# Fitting an antibody to a YdhG-like protein

A surface that mixes lysines with aromatic rings poses an awkward chemical problem. The rings and the lysines' hydrocarbon stems can be buried, but the charged tips need water or a polar partner. The target here, a YdhG-like domain-containing protein from the Sinorhizobium/Ensifer group, presents such a surface to an antibody Fv. None of these antibodies has been made or assayed; all structures and outcomes are computed.

Target sequence: MSKTVNDYIAGLSGTPAEVAKELHGAILAAGGTKDIVKWGHAVYEAGGPVCLIKAAKDHVTLGFWRGADMLDLDPRLAKGGGKGDMAYIKVKVVGEVDQAQMARLVARGIALNAEKGDPFKS

Starting antibody: VH: QVQLQESGAGLVKPSETLSLTCGVAGGLIGGSYWSWIRQPPGKGLEWIGEILVDTLPNYNPSLKSRVTISVDTSKSQFSLKLSSVTAADTAVYYCARSELGARRGPYFEYWGQGTLVTVSS VL: DIQMTQSPSILSASVGDRVTITCRASQSIDKDLAWYQQKPGKAPTLVIYDASSLASGVPSRFSGTESGTEFTLTISSLQPDDFATYYCQQNLNVPFTFGQGTKLEIK

The predicted pose of the binder on its target:
């Protein structure tokens, strides 16, 4: 049986667990994605990968596969250190990314996949 | 080109801790998943675990109670510690890299040469 | 854990043969499957990723296909360099498990 995103979150502890639960709920409430555990963390898909959450010791990383094209939406988005278009927000406390902002981020990621195709196929 | 080199003691006594280091050259350590994989002599491959810098590691549940993987970014190294070893832990240990970014999952493009660790009295 | 079962364990073949190695996942893994080649005394090398994509530098006689939970590595015309042990690996879920291997030997 595949591990669910709720199972992934249930295995976390401390503040990162609370943050992950809130982000997961906000991404689902934004709508338009299917959640799945892949590669050791939560992944949200629509026409390819849209975003991820992955816990660290003192934060949760919220990442977007099309993040380089989303930097205008949130000053907290920062490109990763590697190649590619991913950008991330390090979320340290509950409430840091509110529902309305999550909805904007997720909707933009879905739209970019529709416009540019699956990030894995570029 | 990324180059990986395992180092550490090749002989470890039962009940002690196996400790290996993987040196990383030719690339940034912070942009990739770094993994340890082992192969007992004459047998198949077993994934031990992985780490992405600044995140929690993922471990094989069969080894989780005994394994620690860590990164030292200042030295461009990542390490493996496996405690309470037995003869069953005798294997060739490989470090490996998989690219972060627009990828599906960790497939290992770059491998170290491997180092044999023997657990024996 | 997702179990990966390879068949056959040993395959004897001649240069020029078309050979097929099979790997079955115990559950759906989408296209998250890689194939590796390993020669004695050497580290594995990547042959196929994402079930069907050739890794850089791999000859076009290698191909990968999938149907449901069954994955196949095919070598269309076996060459001397192709005698090795082959492993599949699922990379969807932790732990990223390998098949037990298929040794491809000269007949």
């Amino acid at each position: 049986m595949s591990k669910t995103v709720n199972d992934y979150i249930a295995g976390l502890s401390g503040t990162p667990a609370e943050v992950a639960k809130e982000l997961h709920g906000a991404i689902l409430a934004a709508g338009g994605t299917k959640d799945i555990v892949k590669w050791g963390h939560a992944v949200y898909e629509a026409g390819g990968p849209v975003c991820l959450i992955k816990a660290a010791k003192d934060h949760v990383t919220l990442g977007f596969w099309r993040g380089a094209d989303m930097l205008d939406l949130d000053p907290r988005l920062a490109k990763g250190g590697g190649k590619g278009d991913m950008a991330y927000i390090k979320v340290k406390v509950v409430g840091e990314v509110d529902q309305a902002q999550m909805a904007r981020l997720v909707a933009r990621g879905i739209a970019l996949n529709a416009e540019k195709g699956d990030p894995f196929k570029s | 080109q990324v180059q990986l080199q395992e180092s550490g003691a090749g002989l470890v006594k039962p009940s002690e801790t196996l400790s290996l280091t993987c040196g990383v050259a030719g690339g940034l350590i912070g942009g990739s998943y770094w993994s340890w994989i082992r192969q007992p002599p004459g047998k198949g491959l077993e994934w031990i675990g992985e780490i992405l810098v600044d995140t929690l590691p993922n471990y094989n549940p069969s080894l989780k109670s005994r394994v620690t993987i860590s990164v030292d970014t200042s030295k461009s190294q990542f390490s493996l510690k496996l405690s309470s070893v037995t003869a069953a832990d005798t294997a060739v240990y490989y470090c490996a890299r998989s690219e972060l970014g627009a990828r599906r999952g960790p497939y290992f493009e770059y491998w170290g040469q491997g180092t044999l660790v023997t657990v024996s009295s | 854990d997702i179990q990966m079962t390879q068949s056959p364990s040993i395959l004897s073949a001649s240069v020029g043969d078309r050979v097929t190695i099979t790997c079955r996942a115990s559950q759906s893994i989408d296209k998250d499957l890689a194939w590796y080649q390993q020669k004695p005394g050497k580290a594995p090398t990547l042959v196929i990723y994402d079930a069907s994509s050739l890794a850089s530098g791999v000859p076009s006689r290698f191909s990968g296909t999938e149907s449901g939970t069954e994955f196949t590595l095919t070598i269309s015309s076996l060459q001397p360099d192709d005698f090795a042990t082959y492993y599949c690996q699922q990379n969807l879920n932790v732990p990223f498990t390998f098949g037990q291997g298929t040794k491809l030997e000269i007949k």

Numbering runs sequentially along each chain and follows no antibody scheme. At the start, heavy-chain T55 and L56 in CDR-H2 lie against the target stretch from K54 to K57. Heavy-chain R104 and P106 join light-chain N91, L92 and F96 around target W39. Salt bridges link heavy-chain D54 to target K90 and light-chain D30 to target K38. Each design is built on the best one so far, called the baseline, and compared with it.

## CDR-H2 and the light-chain contacts

Design 1, heavy-chain T55F + light-chain D30E, outperforms the starting antibody in silico by a wide margin. The threonine rests only on target K54, whereas the phenylalanine also reaches target A56 and T61, plausibly burying more nonpolar surface. The glutamate keeps the salt bridge to target K38, although it approaches the like charge of target E45. Either mutation could account for the gain, and both enter the baseline.

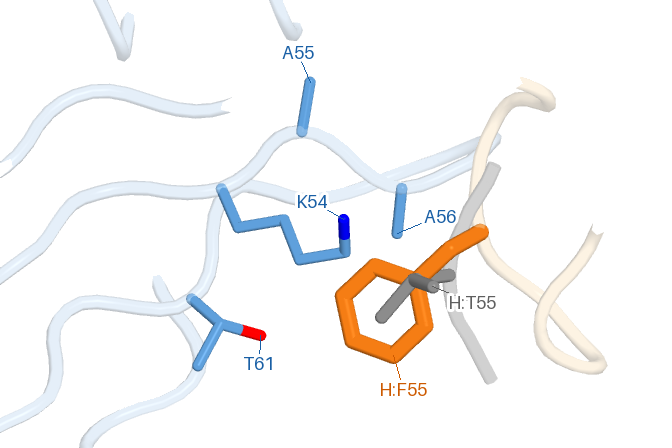
Heavy-chain T55F beside target K54, A55, A56 and T61, with the old side chain gray, the new one orange and target residues blue. These views use one predicted model apiece and draw its polar contacts as dashes; a bond that most other predictions lack is treated as absent in the text.

Design 2, heavy-chain N58H, is a poorer predicted binder and is set aside. The asparagine only brushes target W39, G40 and K54, while the histidine presses on G40 and hydrogen-bonds to its backbone. The light chain gains hydrogen bonds too, but target W39 loses its bond to light-chain D32 and its packing with light-chain F96. The larger residue may disturb the arrangement around the tryptophan.

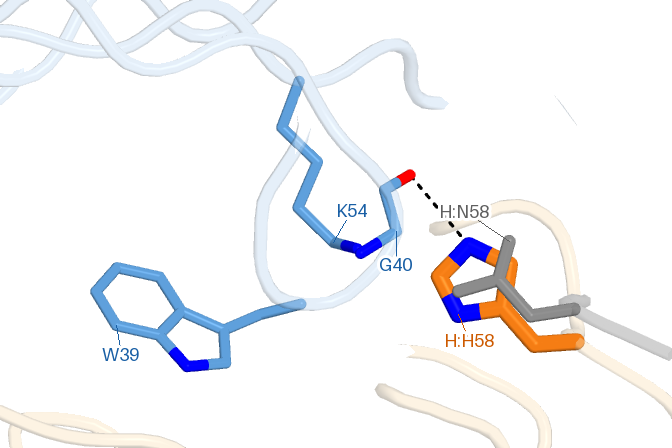
Heavy-chain N58H beside target W39, G40 and K54.

Design 3, heavy-chain F55V + L56M, is predicted to impair binding severely. In the baseline, these positions together cover target K54, A55, A56 and T61. The variant cannot be placed reliably on the target, so there are no new contacts to interpret. The baseline stands.

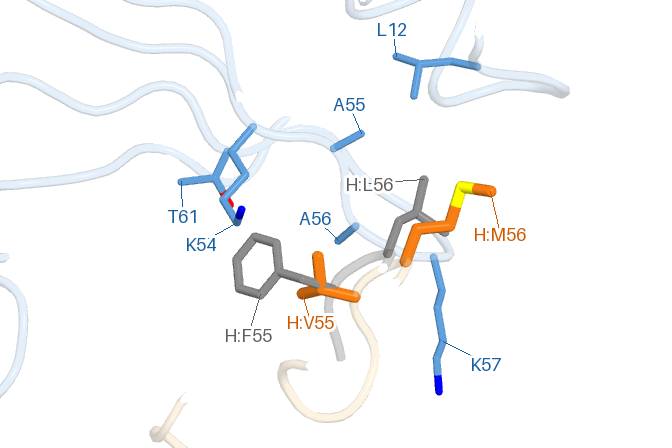
Heavy-chain F55V + L56M laid onto the baseline's pose, near target K54, A55, A56 and T61.

Design 4, heavy-chain F55S + R103S, leaves predicted binding about the same and is not adopted. Heavy-chain S55 retains only target K54, and S103, like the arginine before it, merely skims the target. Meanwhile heavy-chain L52 settles against target K54 and heavy-chain D54 pairs with target K90, perhaps compensating for the missing ring. In this combination, at least, the phenylalanine is dispensable.

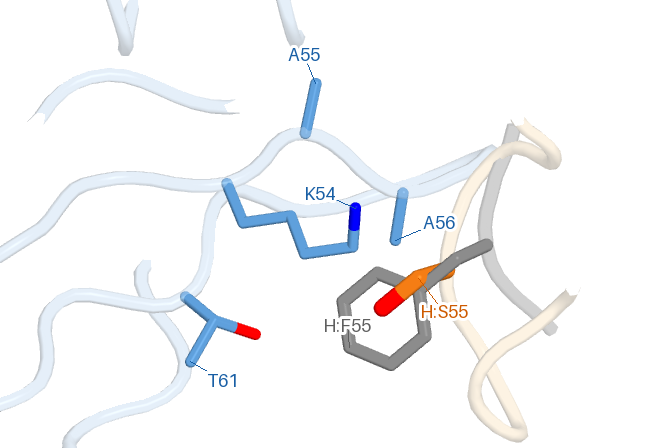
Heavy-chain F55S with target K54, A55, A56 and T61.

With design 5, heavy-chain D54Q + light-chain V94Y, the modelled interface deteriorates sharply. The glutamine removes a negative charge and, like the aspartate, makes only glancing contact. The tyrosine goes well beyond the valine's faint touch, lying against target M1, W39 and G40 and hydrogen-bonding to the W39 backbone. However, light-chain F96 loses its hold on that tryptophan. Crowding or the lost charge could be responsible, and neither mutation is kept.

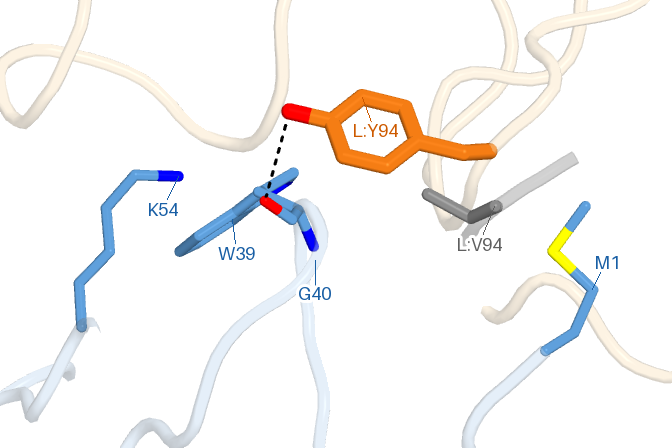
Light-chain V94Y near target M1, W39 and G40.

## Around target W39 and G40

Design 6, heavy-chain R104Y, greatly underperforms in silico and is dropped. The arginine lies against target W39 and F120, a natural setting for a flat, cationic group. The tyrosine keeps W39, adding a hydrogen bond from its own backbone, but trades F120 for target P49 as the antibody shifts position. An aromatic ring appears to be a poor substitute here.

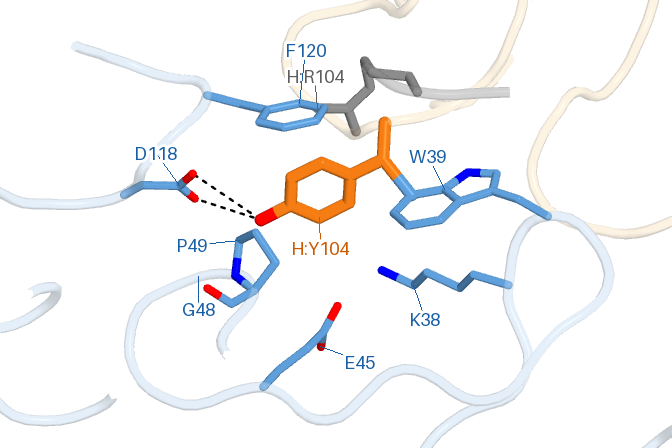
Heavy-chain R104Y among target residues including K38, W39, P49 and F120.

In design 7, heavy-chain R104Y + light-chain D32E, the modelled interaction gets weaker. This time the tyrosine scarcely reaches target W39 and F120. The glutamate preserves the aspartate's hydrogen bond to W39 and adds packing, and light-chain N93 engages target V37 and K38. These additions apparently cannot offset the loss of the arginine's contacts and of a salt bridge between heavy-chain E99 and target K83. The baseline is unchanged.

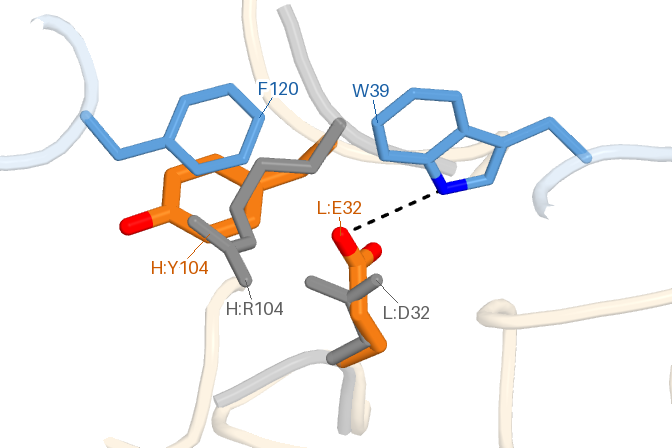
Heavy-chain R104Y + light-chain D32E with target W39 and F120.

Design 8, heavy-chain N58K, is a much poorer predicted binder and is discarded. The lysine leans on target G40, which the asparagine only grazes. As with histidine, a larger residue fares worse here. Positive charge near target K54 may add to the penalty, though the contacts alone do not explain its size.

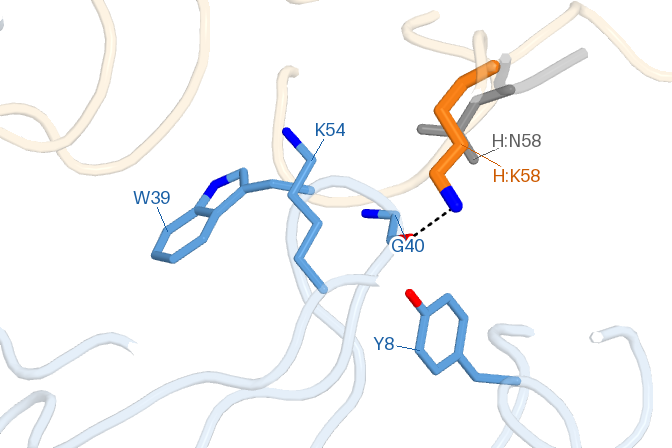
Heavy-chain N58K near target Y8, W39, G40 and K54.

## CDR-H3 and its surroundings

Design 9, heavy-chain A102L, is predicted to improve binding and becomes the baseline. The alanine has no stable contact, but the leucine reaches K54 and Y88 on the target's strands. A branched hydrocarbon suits both a lysine stem and a tyrosine ring. Neighbouring heavy-chain R103 also gains packing with target M86 and a hydrogen bond from its backbone to target W65, suggesting that this single mutation helps seat the loop.

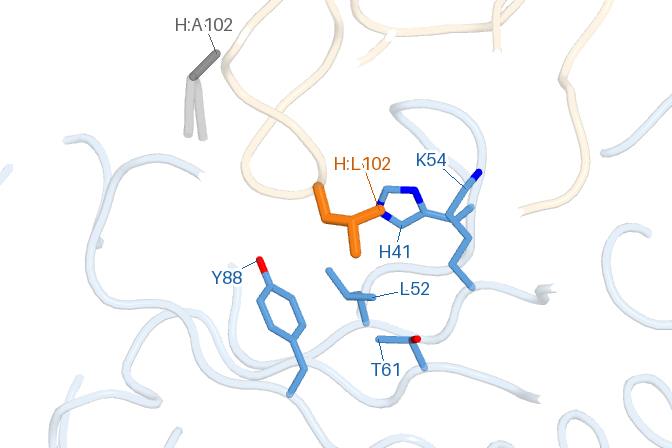
Heavy-chain A102L, with the old antibody laid onto the new pose, near target H41, L52, K54 and Y88.

Design 10, heavy-chain N58H + G105T, underperforms this baseline in silico and is not retained. The histidine stays as peripheral as the asparagine, while the threonine meets target W39, which the glycine hardly touches. Heavy-chain R103 gains a hydrogen bond to the backbone of target P119, but heavy-chain L56 loses target A56 and light-chain F96 loses W39. The latter loss echoes the histidine's effect on its own.

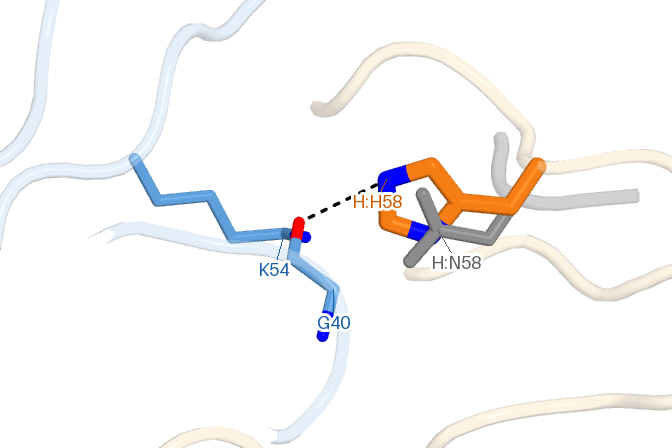
Heavy-chain N58H next to target G40 and K54.

Design 11, heavy-chain G105A, makes no appreciable difference to predicted binding. The added methyl group rests on target W39, as heavy-chain P106 now does, and heavy-chain L102 picks up target H41. There seems to be room for a small side chain, but the extra contacts bring no evident benefit, so the glycine stays.

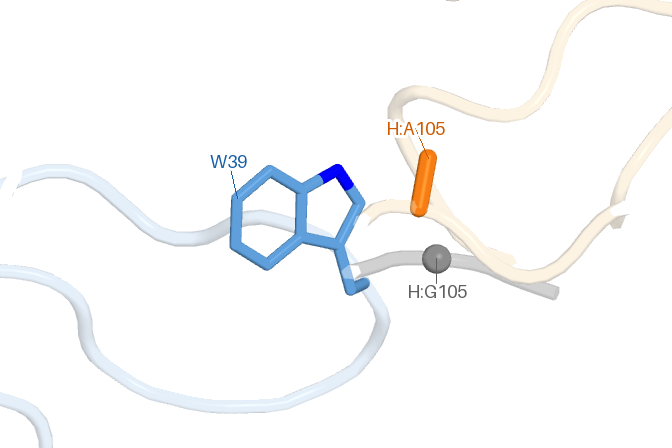
Heavy-chain G105A beside target W39.

In design 12, heavy-chain R104P + light-chain L92F, the modelled interaction gets far weaker. The phenylalanine reproduces the leucine's packing with target K38 and its backbone hydrogen bond with target W39. The proline keeps W39 but gives up target F120. The antibody shifts, heavy-chain L102 leaves target K54 and Y88, and heavy-chain L56 leaves target A56. Proline's constrained backbone may reshape CDR-H3, although the mutations cannot be judged separately. Both are dropped.

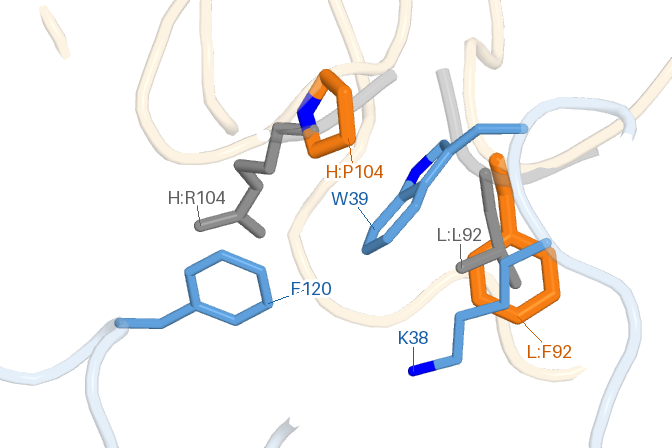
Light-chain L92F + heavy-chain R104P with target K38, W39 and F120.

Design 13, heavy-chain L102F + light-chain D32L, is predicted to impair binding and is set aside. The phenylalanine adds target L52 and M86 to the existing contacts with K54 and Y88, while heavy-chain R103 loses M86. On the light chain, leucine replaces the aspartate's hydrogen bond to target W39 with nonpolar contact. Broader packing may not repay the loss of that polar partner.

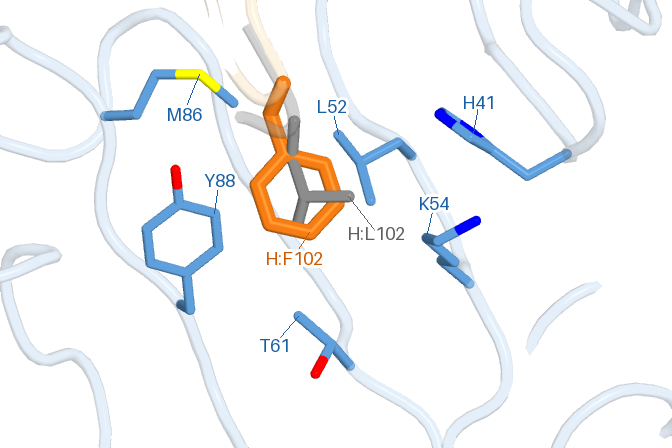
Heavy-chain L102F among target residues including L52, K54, M86 and Y88.

## The rim and centre of the site

With design 14, heavy-chain Y33L + L100R, the modelled interface improves, and both mutations join the baseline. The tyrosine's hydrogen bond to target K54 disappears, and neither new residue contacts the target steadily, so direct contacts do not explain the gain. Elsewhere, heavy-chain L56 forms a backbone-to-backbone hydrogen bond with target A55, and heavy-chain R103 bonds to the backbone of target P119. The benefit may come indirectly, through how the loops sit.

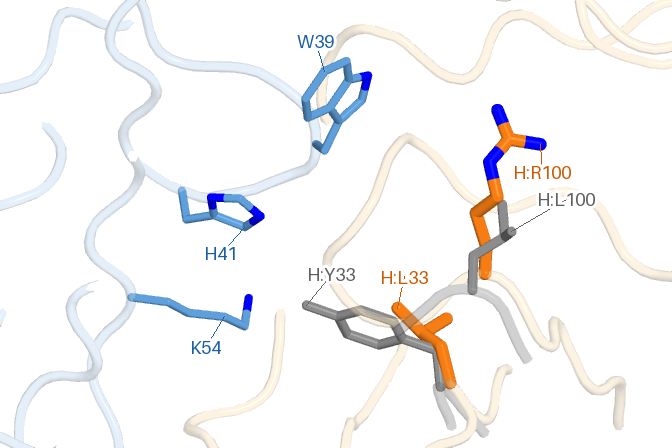
Heavy-chain Y33L + L100R with target W39, H41 and K54.

Design 15, heavy-chain N58K + G105P, underperforms heavily in silico and is discarded. The lysine remains on the fringe, like the asparagine, and the proline makes fuller contact with target W39 than the glycine does. Heavy-chain L56, however, loses its backbone bond to target A55 and its packing against A55 and A56. The lysine is costly alone on an earlier baseline, so the proline need not be to blame.

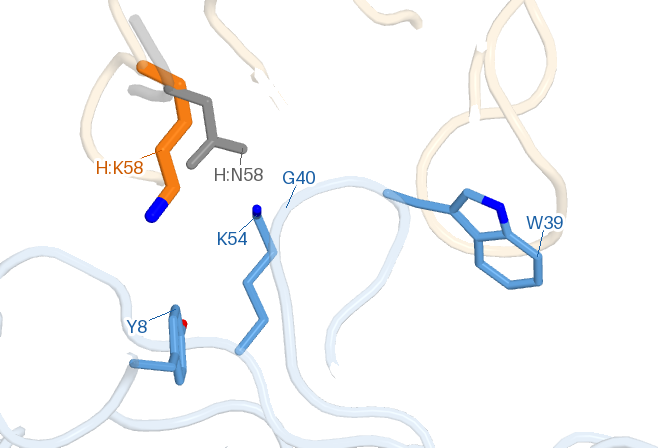
Heavy-chain N58K beside target Y8, W39, G40 and K54.

Design 16, heavy-chain R104W + light-chain D32Y, is a poorer predicted binder, and the baseline holds. The new tryptophan spans target W39 and F120 as the arginine does, but without its charge. The tyrosine rests against W39 in place of the aspartate's hydrogen bond, and heavy-chain R103 loses its bond to target P119. Covering the target's rings may not be enough without polar interactions.

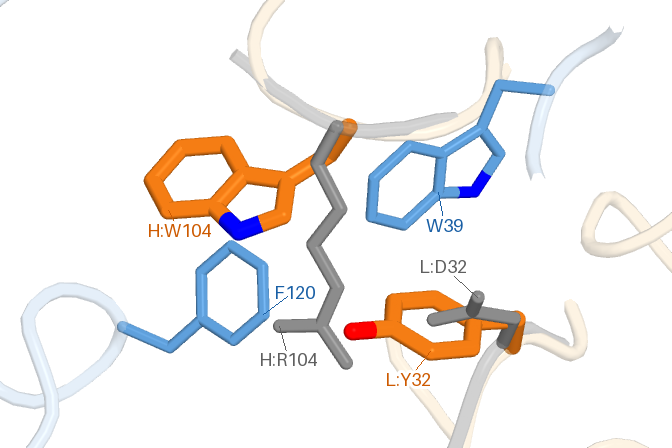
Heavy-chain R104W + light-chain D32Y near target W39 and F120.

With design 17, heavy-chain D54K + R104P, the modelled interface deteriorates, and neither mutation is kept. The lysine loses the aspartate's backbone hydrogen bond with target K57 and brings positive charge to a lysine-rich patch. The proline still touches target W39 and F120, but heavy-chain R103 loses its links to target W65, M86 and P119. As before, proline at this position coincides with lost contacts nearby in CDR-H3.

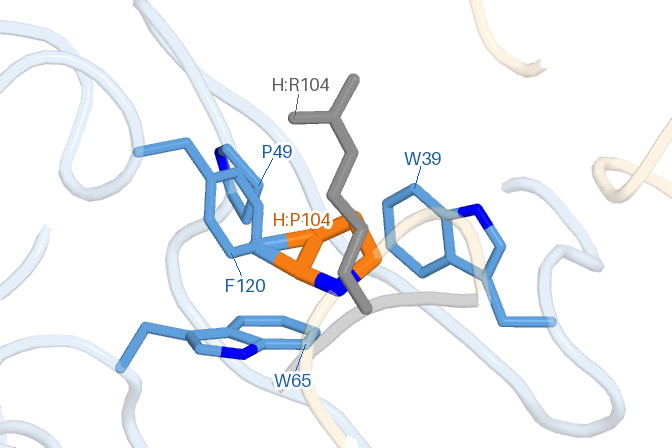
Heavy-chain R104P with target W39, P49, W65 and F120.

## The whole interface

The best design overall is design 14, which carries heavy-chain Y33L + T55F + L100R + A102L and light-chain D30E. It is a far better predicted binder than the starting antibody, and its interface is modelled with confidence.

Final antibody: VH: QVQLQESGAGLVKPSETLSLTCGVAGGLIGGSLWSWIRQPPGKGLEWIGEILVDFLPNYNPSLKSRVTISVDTSKSQFSLKLSSVTAADTAVYYCARSERGLRRGPYFEYWGQGTLVTVSS VL: DIQMTQSPSILSASVGDRVTITCRASQSIEKDLAWYQQKPGKAPTLVIYDASSLASGVPSRFSGTESGTEFTLTISSLQPDDFATYYCQQNLNVPFTFGQGTKLEIK

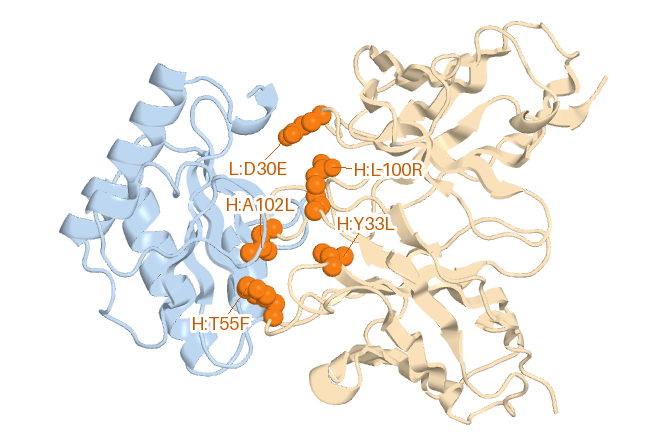
The final complex, with the target pale blue, the antibody pale orange and side chains that differ from the start as orange spheres.

The predictions favor a binder that surrounds target W39 with mixed chemistry: a hydrogen bond from light-chain D32, backbone pairing from light-chain L92, a ring at light-chain F96, and heavy-chain R104 reaching across to target F120. An acidic residue at light-chain position 30 complements target K38.

Around target K54, they favor nonpolar packing. Leucine at heavy-chain position 102 has the clearest support, because its gain is seen in isolation. Heavy-chain F55 and L56 cover the adjoining surface, though the ring's own contribution is uncertain. Hydrogen bonds involving backbone atoms secure heavy-chain D54, L56 and R103.

The predictions argue against histidine or lysine at heavy-chain position 58 and against aromatic residues or proline at heavy-chain position 104. Designs with hydrophobic residues at light-chain position 32, or anything larger than alanine at heavy-chain position 105, also fare worse, although always alongside another mutation. On this target, added contact is most promising when it leaves the existing ones in place.